Side-chain swaps in a minibinder against protein adenylyltransferase

The target, protein adenylyltransferase: MTSRDEILDLLKSIKSDLTSRYKVRSIGLFGSFARMEGRTDSDVDLLVDFCEGADLFDLIELSDYPEEKIGRHVDLATPRAHRPEIRDGIYRDVVYA

The starting minibinder: MSPEEEDRIINQIVDAIAAVMEKRGHKPMTRRKAKMAVRRWVAEKGGSKAYMMRYLADLRRQA

Co-folded model of the target and the binder:
């Protein structure tokens, strides 16, 4: 799995599981793969916004699921964990599934 | 809260998470990976000491 569109298609195919099992409100791809600059050793950067009732165990359990499906290391980011200027960069790149 | 105090509380949360994960039979996680996840989650929730202490107490009750 090495292209932006392949990753987005996979995310779309599992989106109902992400919502029901991990309380995911939305998920998007950002970083090198979203810019179509991903390389063989690039991590997949995902922006995840959780529903109100989610906790850290939802985040922890979620981190393994996309990796199993994508076959690559996944870095999860959340909307409020970064400084505003870093956050703005993420939102410029992000493509939602 | 000082960075040193924050780090001590985060380490306690990491320890509590590990205990709950073991009790529930979850796959083990390296301490580094767990610490990164905790920092991200706490930052996502605003990072207040009050939140962190309530969350730690709740985790300890679950363990």
């Amino acid at each position: 799995m090495t292209s932006r569109d392949e990753i987005l298609d996979l995310l779309k195919s599992i989106k109902s599981d992400l919502t029901s099992r991990y309380k995911v409100r939305s998920i998007g791809l950002f970083g090198s793969f979203a810019r179509m600059e991903g390389r063989t050793d690039s991590d997949v950067d995902l922006l995840v916004d959780f529903c109100e009732g989610a906790d850290l165990f939802d985040l922890i359990e979620l981190s393994d699921y996309p990796e199993e499906k994508i076959g690559r290391h996944v870095d999860l980011a959340t909307p409020r964990a970064h400084r505003p200027e870093i956050r703005d960069g993420i939102y410029r790149d992000v493509v939602y599934a | 809260m000082s960075p040193e105090e924050e780090d001590r509380i985060i380490n306690q949360i990491v320890d509590a998470i590990a205990a709950v994960m073991e009790k529930r039979g979850h796959k083990p996680m390296t301490r580094r990976k767990a610490k990164m996840a905790v920092r991200r989650w706490v930052a996502e929730k605003g990072g207040s000491k009050a939140y962190m202490m309530r969350y730690l107490a709740d985790l300890r009750r679950q363990a």

Nothing here was measured; every structure and every effect on binding is a prediction.

The site centred on a target helix bearing the hydrophobic Leu56, Phe57, Leu59 and Ile60, together with a strand and loop running from Leu76 to Ala81. The binder had three helices. Its first laid Ile17, Val20 and Met21 against target Phe57, and the following loop placed His26 by target Glu61. Its second presented Arg40, Trp41, Ala43 and Glu44, while its third added Tyr55 and Leu59. Each trial was built on and compared with the best design so far, called the reference.

Trial 1 made the swap H26M, and the variant was predicted to bind far more tightly than the reference. In the binder's loop, His26 had lain against target Glu61 and hydrogen-bonded to it. Methionine gave up that bond, stayed against Glu61 and also reached target Phe57. Covering an aromatic ring with a flexible, nonpolar chain was apparently worth more than the polar link. H26M was carried forward.

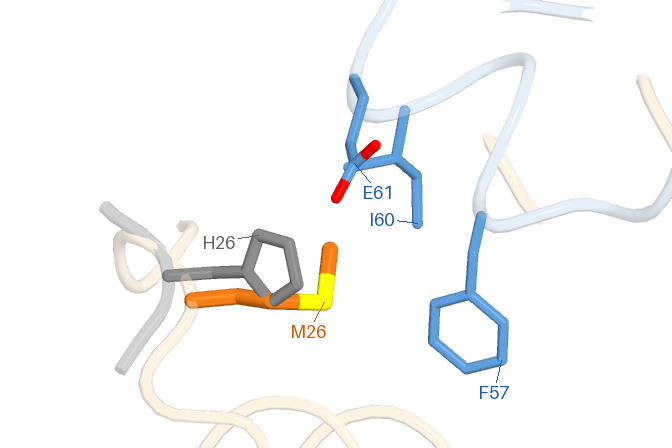
H26M near target Phe57, Ile60 and Glu61, with the old side chain in gray, the new one in orange and target residues in blue. Only one of the repeated predictions is pictured each time, with dashes for its possible hydrogen bonds; the discussion ignores those that don't recur across predictions.

Trial 2 tested M29I/K45W, and the computed call was far worse. Binder loop residue 29 touched target Ile60 as either methionine or isoleucine, and residue 45, in the second helix, had no lasting target contact in either form. Elsewhere, binder Trp41 lost target Phe50, and binder Glu44 lost its hydrogen bond to the backbone of target Ala81. The second helix may have shifted, but neither swap could be blamed alone. Both were dropped.

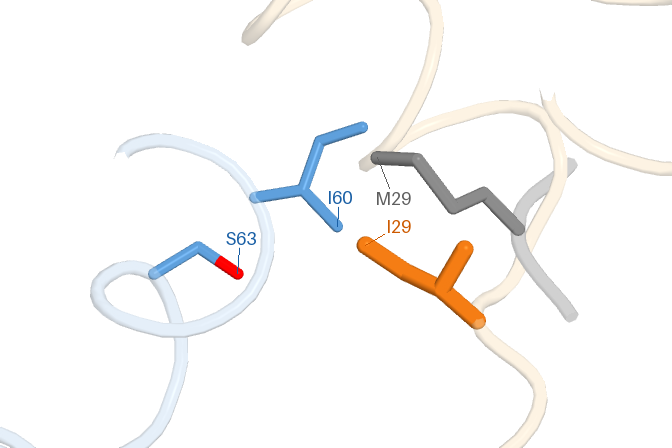
M29I beside target Ile60 and Ser63.

With R40L in trial 3, the modelled complex seemed more tightly bound. Arg40, in the binder's second helix, had donated a hydrogen bond to the backbone of target Leu76. Leucine instead nestled among target Leu59, Leu76 and Thr78, suggesting that this largely nonpolar patch suited a compact hydrocarbon better than a long, charged chain. R40L joined the reference.

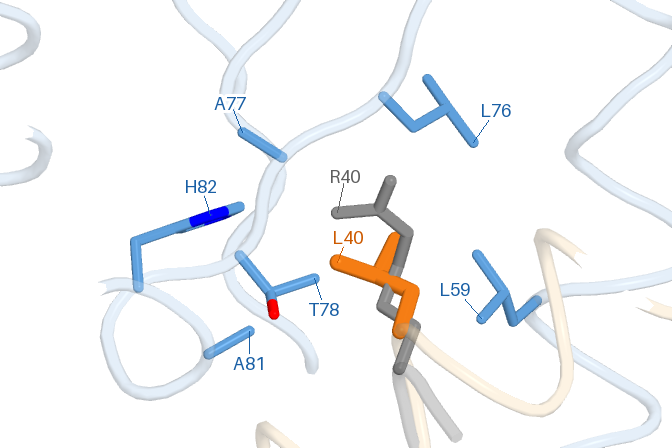
R40L among target Leu59, Leu76, Ala77 and Thr78.

In trial 4, predicted affinity for the A43F variant stayed about the same. Ala43, in the binder's second helix, rested on target Ala81, and phenylalanine did likewise without finding another partner. The extra bulk seemed to be tolerated but unused, so alanine was retained.

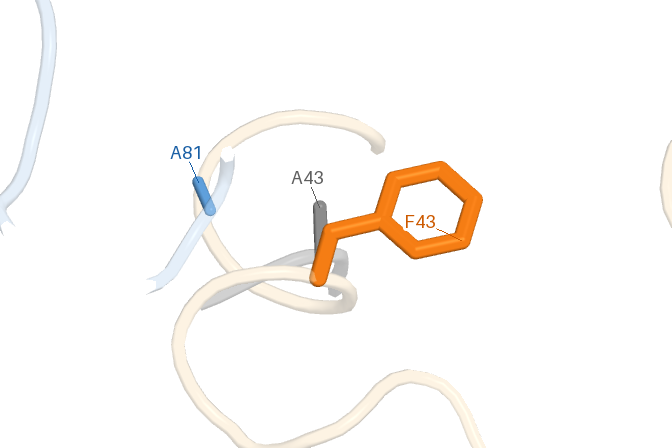
A43F next to target Ala81.

For L40F in trial 5, binding was expected to be far weaker than the reference's. The ring only grazed target Leu59, Leu76 and Thr78, where leucine had fitted closely. Binder Trp41 also lost target Phe50, and binder Glu44 lost its packing against target Thr78 and its bond to the Ala81 backbone. A rigid ring probably fitted poorly here and unsettled its neighbours. Leu40 stayed.

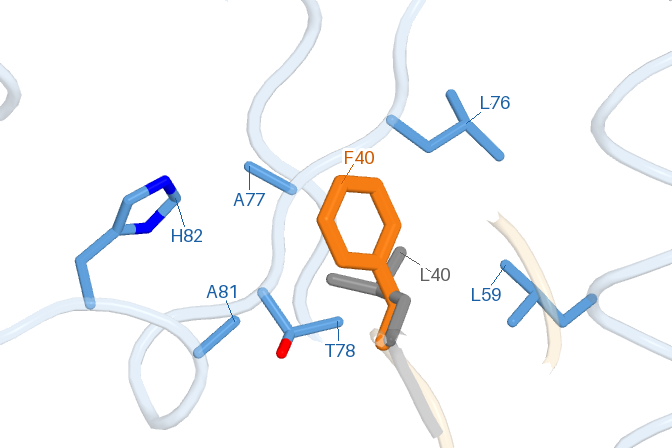
L40F with target Leu59, Leu76, Thr78 and Ala81.

Trial 6 introduced V38K, and this variant was predicted to bind far less tightly than the reference. Val38, in the binder's second helix, had only brushed target Leu56, and lysine found no stable partner. Binder Trp41 came away from target Phe50, Ala54 and Leu59, and new contacts from binder Arg32, including a salt bridge to target Glu67, did not compensate. Valine was kept; its likely role was to help seat the helix that carried the tryptophan.

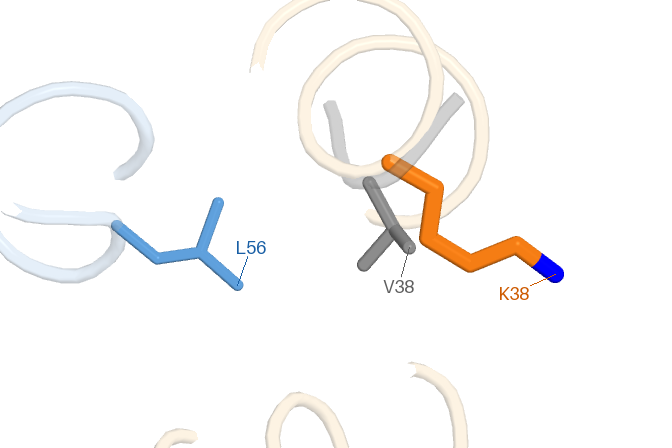
V38K near target Leu56.

Trial 7 was E44N, for which the prediction came out far worse. Glu44, in the binder's second helix, had hydrogen-bonded to target Thr78 and the backbone of Arg80 and Ala81, and formed a salt bridge with Arg80. Asparagine kept only a contact with Thr78 and the Arg80 backbone bond, while binder Leu40 slipped off target Leu76. Shorter and uncharged, it presumably could not sustain the network, and it was set aside.

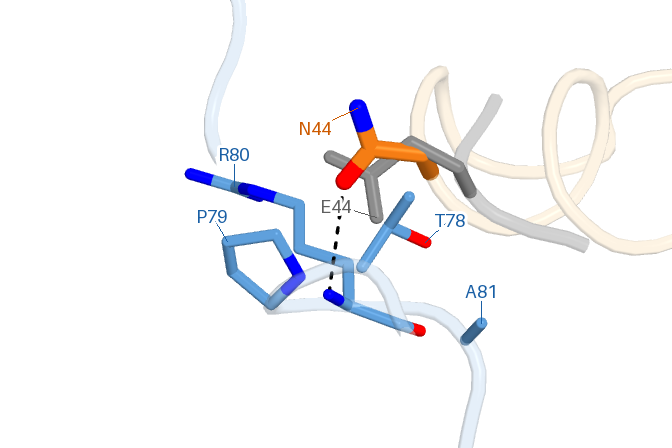
E44N beside target Thr78, Pro79, Arg80 and Ala81.

With W41Y in trial 8, the modelled complex seemed much more loosely bound. Trp41, in the binder's second helix, had spanned target Phe50, Ala54, Asp55, Leu56 and Leu59, whereas tyrosine reached only Asp55 and Leu56. The breadth of tryptophan's fused rings appeared to matter more than aromatic character alone, and Trp41 remained.

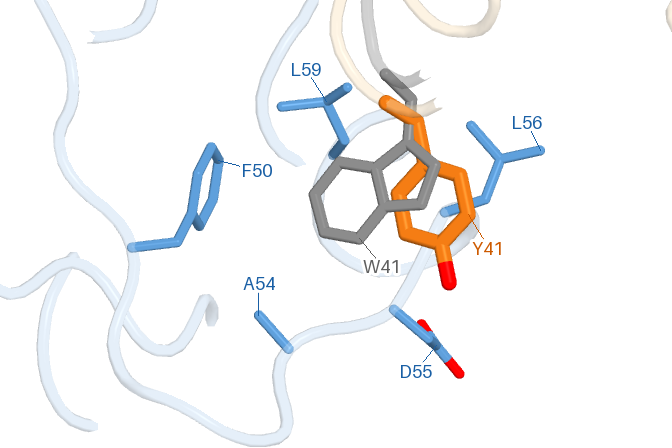
W41Y among target Phe50, Ala54, Asp55, Leu56 and Leu59.

Trial 9 paired A43V/E44W, and predicted affinity fell steeply. Binder Val43 lost alanine's contact with target Ala81, while Trp44 leaned on Ala81 but made none of glutamate's polar links. Binder Arg32 gained salt bridges to target Asp43 and Asp75, and binder Ile17 left target Phe57, suggesting that the whole binder had moved. Neither swap was kept.

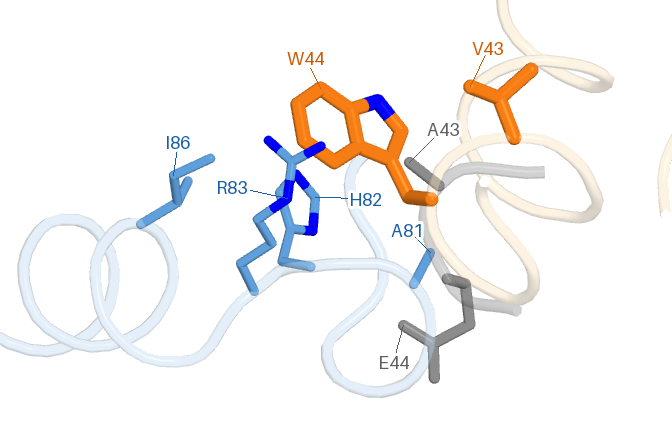
A43V/E44W near target Ala81, His82, Arg83 and Ile86, with the old binder laid onto the new pose.

For M26I/K27N/L40F in trial 10, binding was expected to be much weaker than the reference's. Beforehand, binder Met26 had covered target Phe57 and Glu61, and its loop neighbour Lys27 had formed a salt bridge with target Glu68. The variant could not be placed reliably on the target, so its contacts were unknown. L40F had fared badly alone and may have been enough to explain the result. All three swaps were discarded.

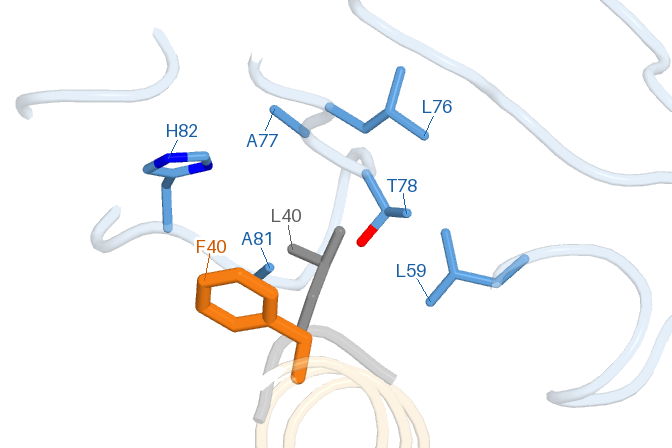
L40F shown with target Leu59, Leu76, Thr78 and Ala81.

Trial 11 combined A37L/Y55F, and the variant was predicted to bind more tightly than the reference. In the binder's second helix, Ala37 had scarcely reached the target, whereas leucine settled against target Leu59, Ile60 and Ser63. In the third helix, residue 55 lost its hydroxyl but still met target Leu56. Binder Lys33 also gained a hydrogen bond to target Ser63. Filling the space at position 37 was a plausible cause, though neither swap was tested alone. Both entered the reference.

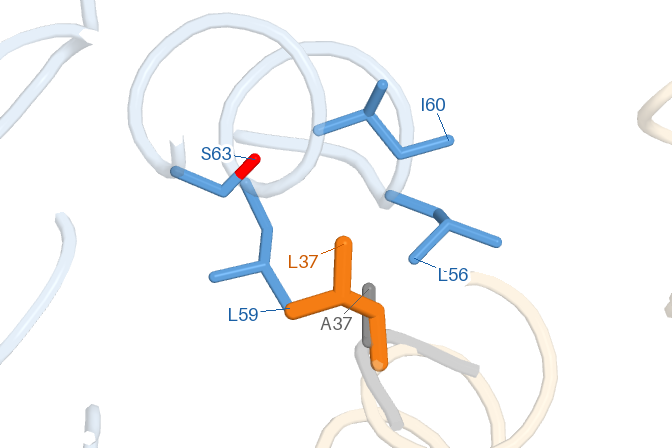
A37L beside target Leu56, Leu59, Ile60 and Ser63.

Trial 12 tested V20I/A63R, and the computed call was no real difference. Residue 20, in the binder's first helix, touched target Phe57 with either side chain, and residue 63, at the binder's end, never held on to the target. Binder Arg24 lost its contact with Phe57. The reference was left unchanged.

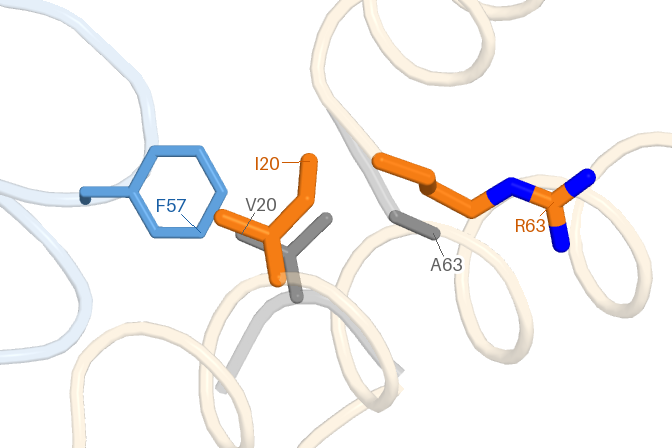
V20I/A63R with target Phe57.

With I17A/M21A/F55L in trial 13, the modelled complex seemed more tightly bound. In the binder's first helix, Ala17 kept target Phe57 but lost Leu56, and Ala21 lost target Ile60 and only skimmed Phe57. Binder Leu55 made no lasting target contact. Elsewhere, binder Met26 gained target Ile60, binder Val38 gained target Leu56, and binder Lys27 paired with target Glu68, although Lys33 lost its bond to target Ser63. Smaller side chains may have let the binder settle differently, but the contacts did not single out a cause. All three swaps were carried forward.

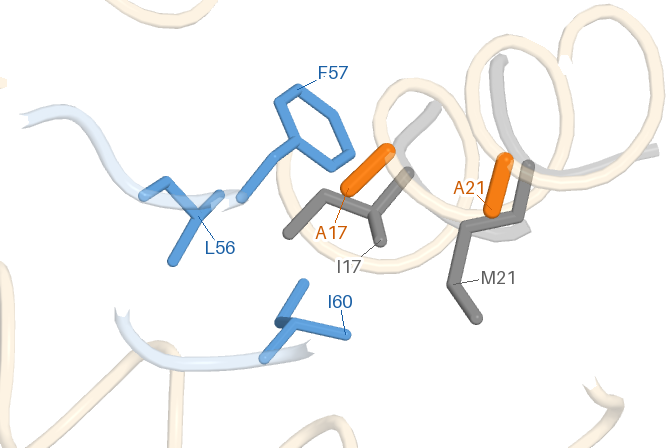
I17A and M21A near target Leu56, Phe57 and Ile60.

In trial 14, predicted affinity for A43I/E44Q dropped sharply. Binder Ile43 still rested on target Ala81, but Gln44 merely touched target Thr78, without glutamate's hydrogen bonds to Thr78 and the Arg80 and Ala81 backbone. Glutamine is about the same size as glutamate, which pointed to the missing carboxylate, although a cost from A43I could not be excluded. The pair was dropped.

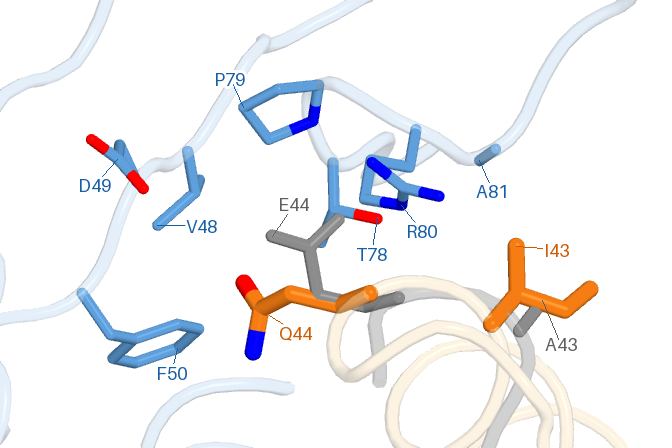
A43I/E44Q with target Asp49, Thr78, Arg80 and Ala81.

For E44Y in trial 15, binding was expected to be weaker than the reference's. The swap removed a negative charge from beside target Asp49. Tyrosine hydrogen-bonded to Asp49 and the Phe50 backbone, and lay against both residues as well as target Thr78 and Pro79. These new contacts apparently did not repay the loss of glutamate's bonds to the target loop, so Glu44 stayed.

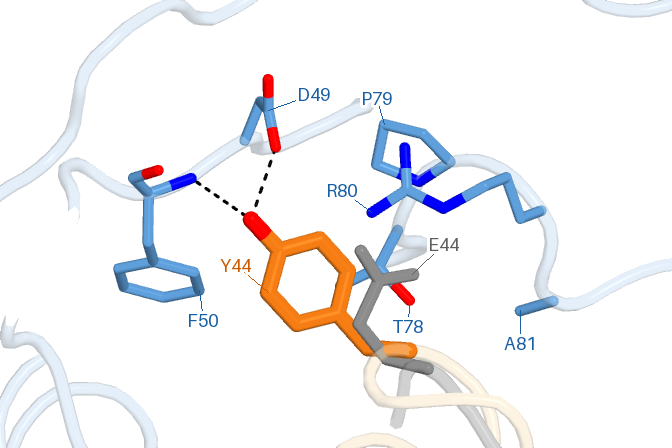
E44Y among target Asp49, Phe50, Thr78, Pro79 and Arg80.

Trial 16 made R24V/M26Y/W41K, a variant predicted to bind far less tightly than the reference. Binder Arg24, in the first helix, had touched target Phe57, Met26 had covered target Phe57, Ile60 and Glu61, and Trp41 had bridged target Phe50 and Leu56. No dependable arrangement of the new complex emerged. Replacing the broad indole with a charged chain was a likely cause, given trial 8, but the swaps were not separated. None was retained.

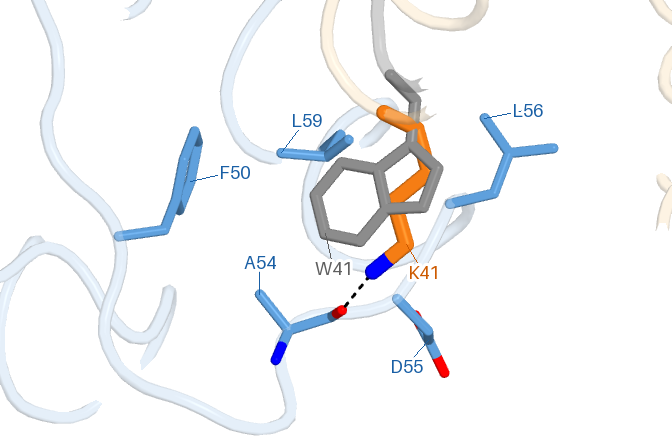
W41K with target Phe50, Ala54, Asp55, Leu56 and Leu59.

Trial 17 was E44F, and the prediction came out worse. Phenylalanine lay against target Phe50, Thr78 and Pro79, and its backbone bonded to target Arg80, but the ring could not reproduce glutamate's side-chain hydrogen bonds. The backbone of binder Leu40 gained a bond to target Thr78, while binder Lys27 and Met29 lost target Glu68 and Ile60, respectively. As with tyrosine, aromatic packing seemed only a partial substitute, and the swap was not kept.

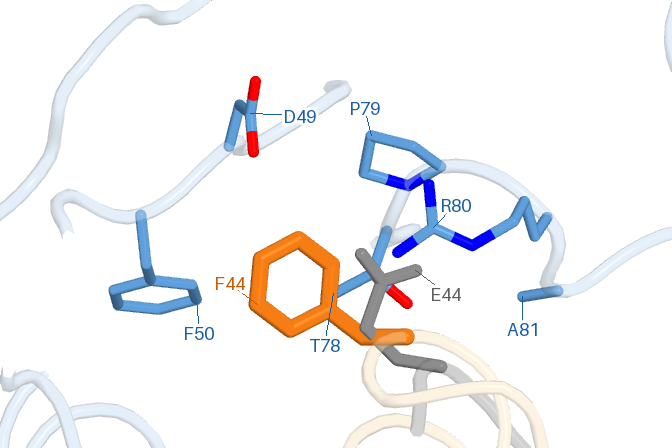
E44F among target Phe50, Thr78, Pro79 and Arg80.

The best design overall came from trial 13. It carried I17A/M21A/H26M/A37L/R40L/Y55L relative to the start and was predicted to bind far more tightly.

Its sequence: MSPEEEDRIINQIVDAAAAVAEKRGMKPMTRRKAKMLVRLWVAEKGGSKAYMMRLLADLRRQA

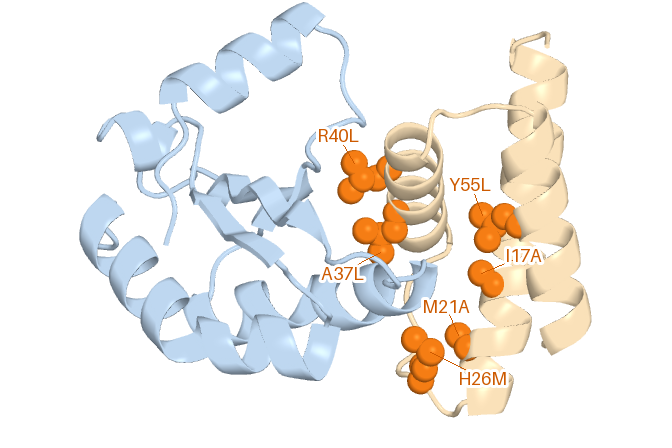
The whole final complex, with the target in pale blue, the binder in pale orange and side chains that differ from the start as orange spheres.

Against this target, the predictions favored a binder anchored by its second helix. Position 41 called for tryptophan, spread across target Phe50, Ala54, Asp55, Leu56 and Leu59. Position 44 called for glutamate, hydrogen-bonded to target Thr78 and the backbone of Arg80 and Ala81, despite the like charge of nearby Asp49. Leucine suited position 40, and methionine at loop position 26 suited the surface around target Phe57. Leucine at 37, and smaller side chains at 17, 21 and 55, were favored within the combinations tried, while enlarging Ala43 brought no gain.

The predictions disfavored phenylalanine at binder position 40, lysine at 38, a smaller ring at 41, and every amide or aromatic replacement tried at 44. They rewarded nonpolar side chains sized to the target's hydrophobic surface, provided the tryptophan and glutamate stayed seated.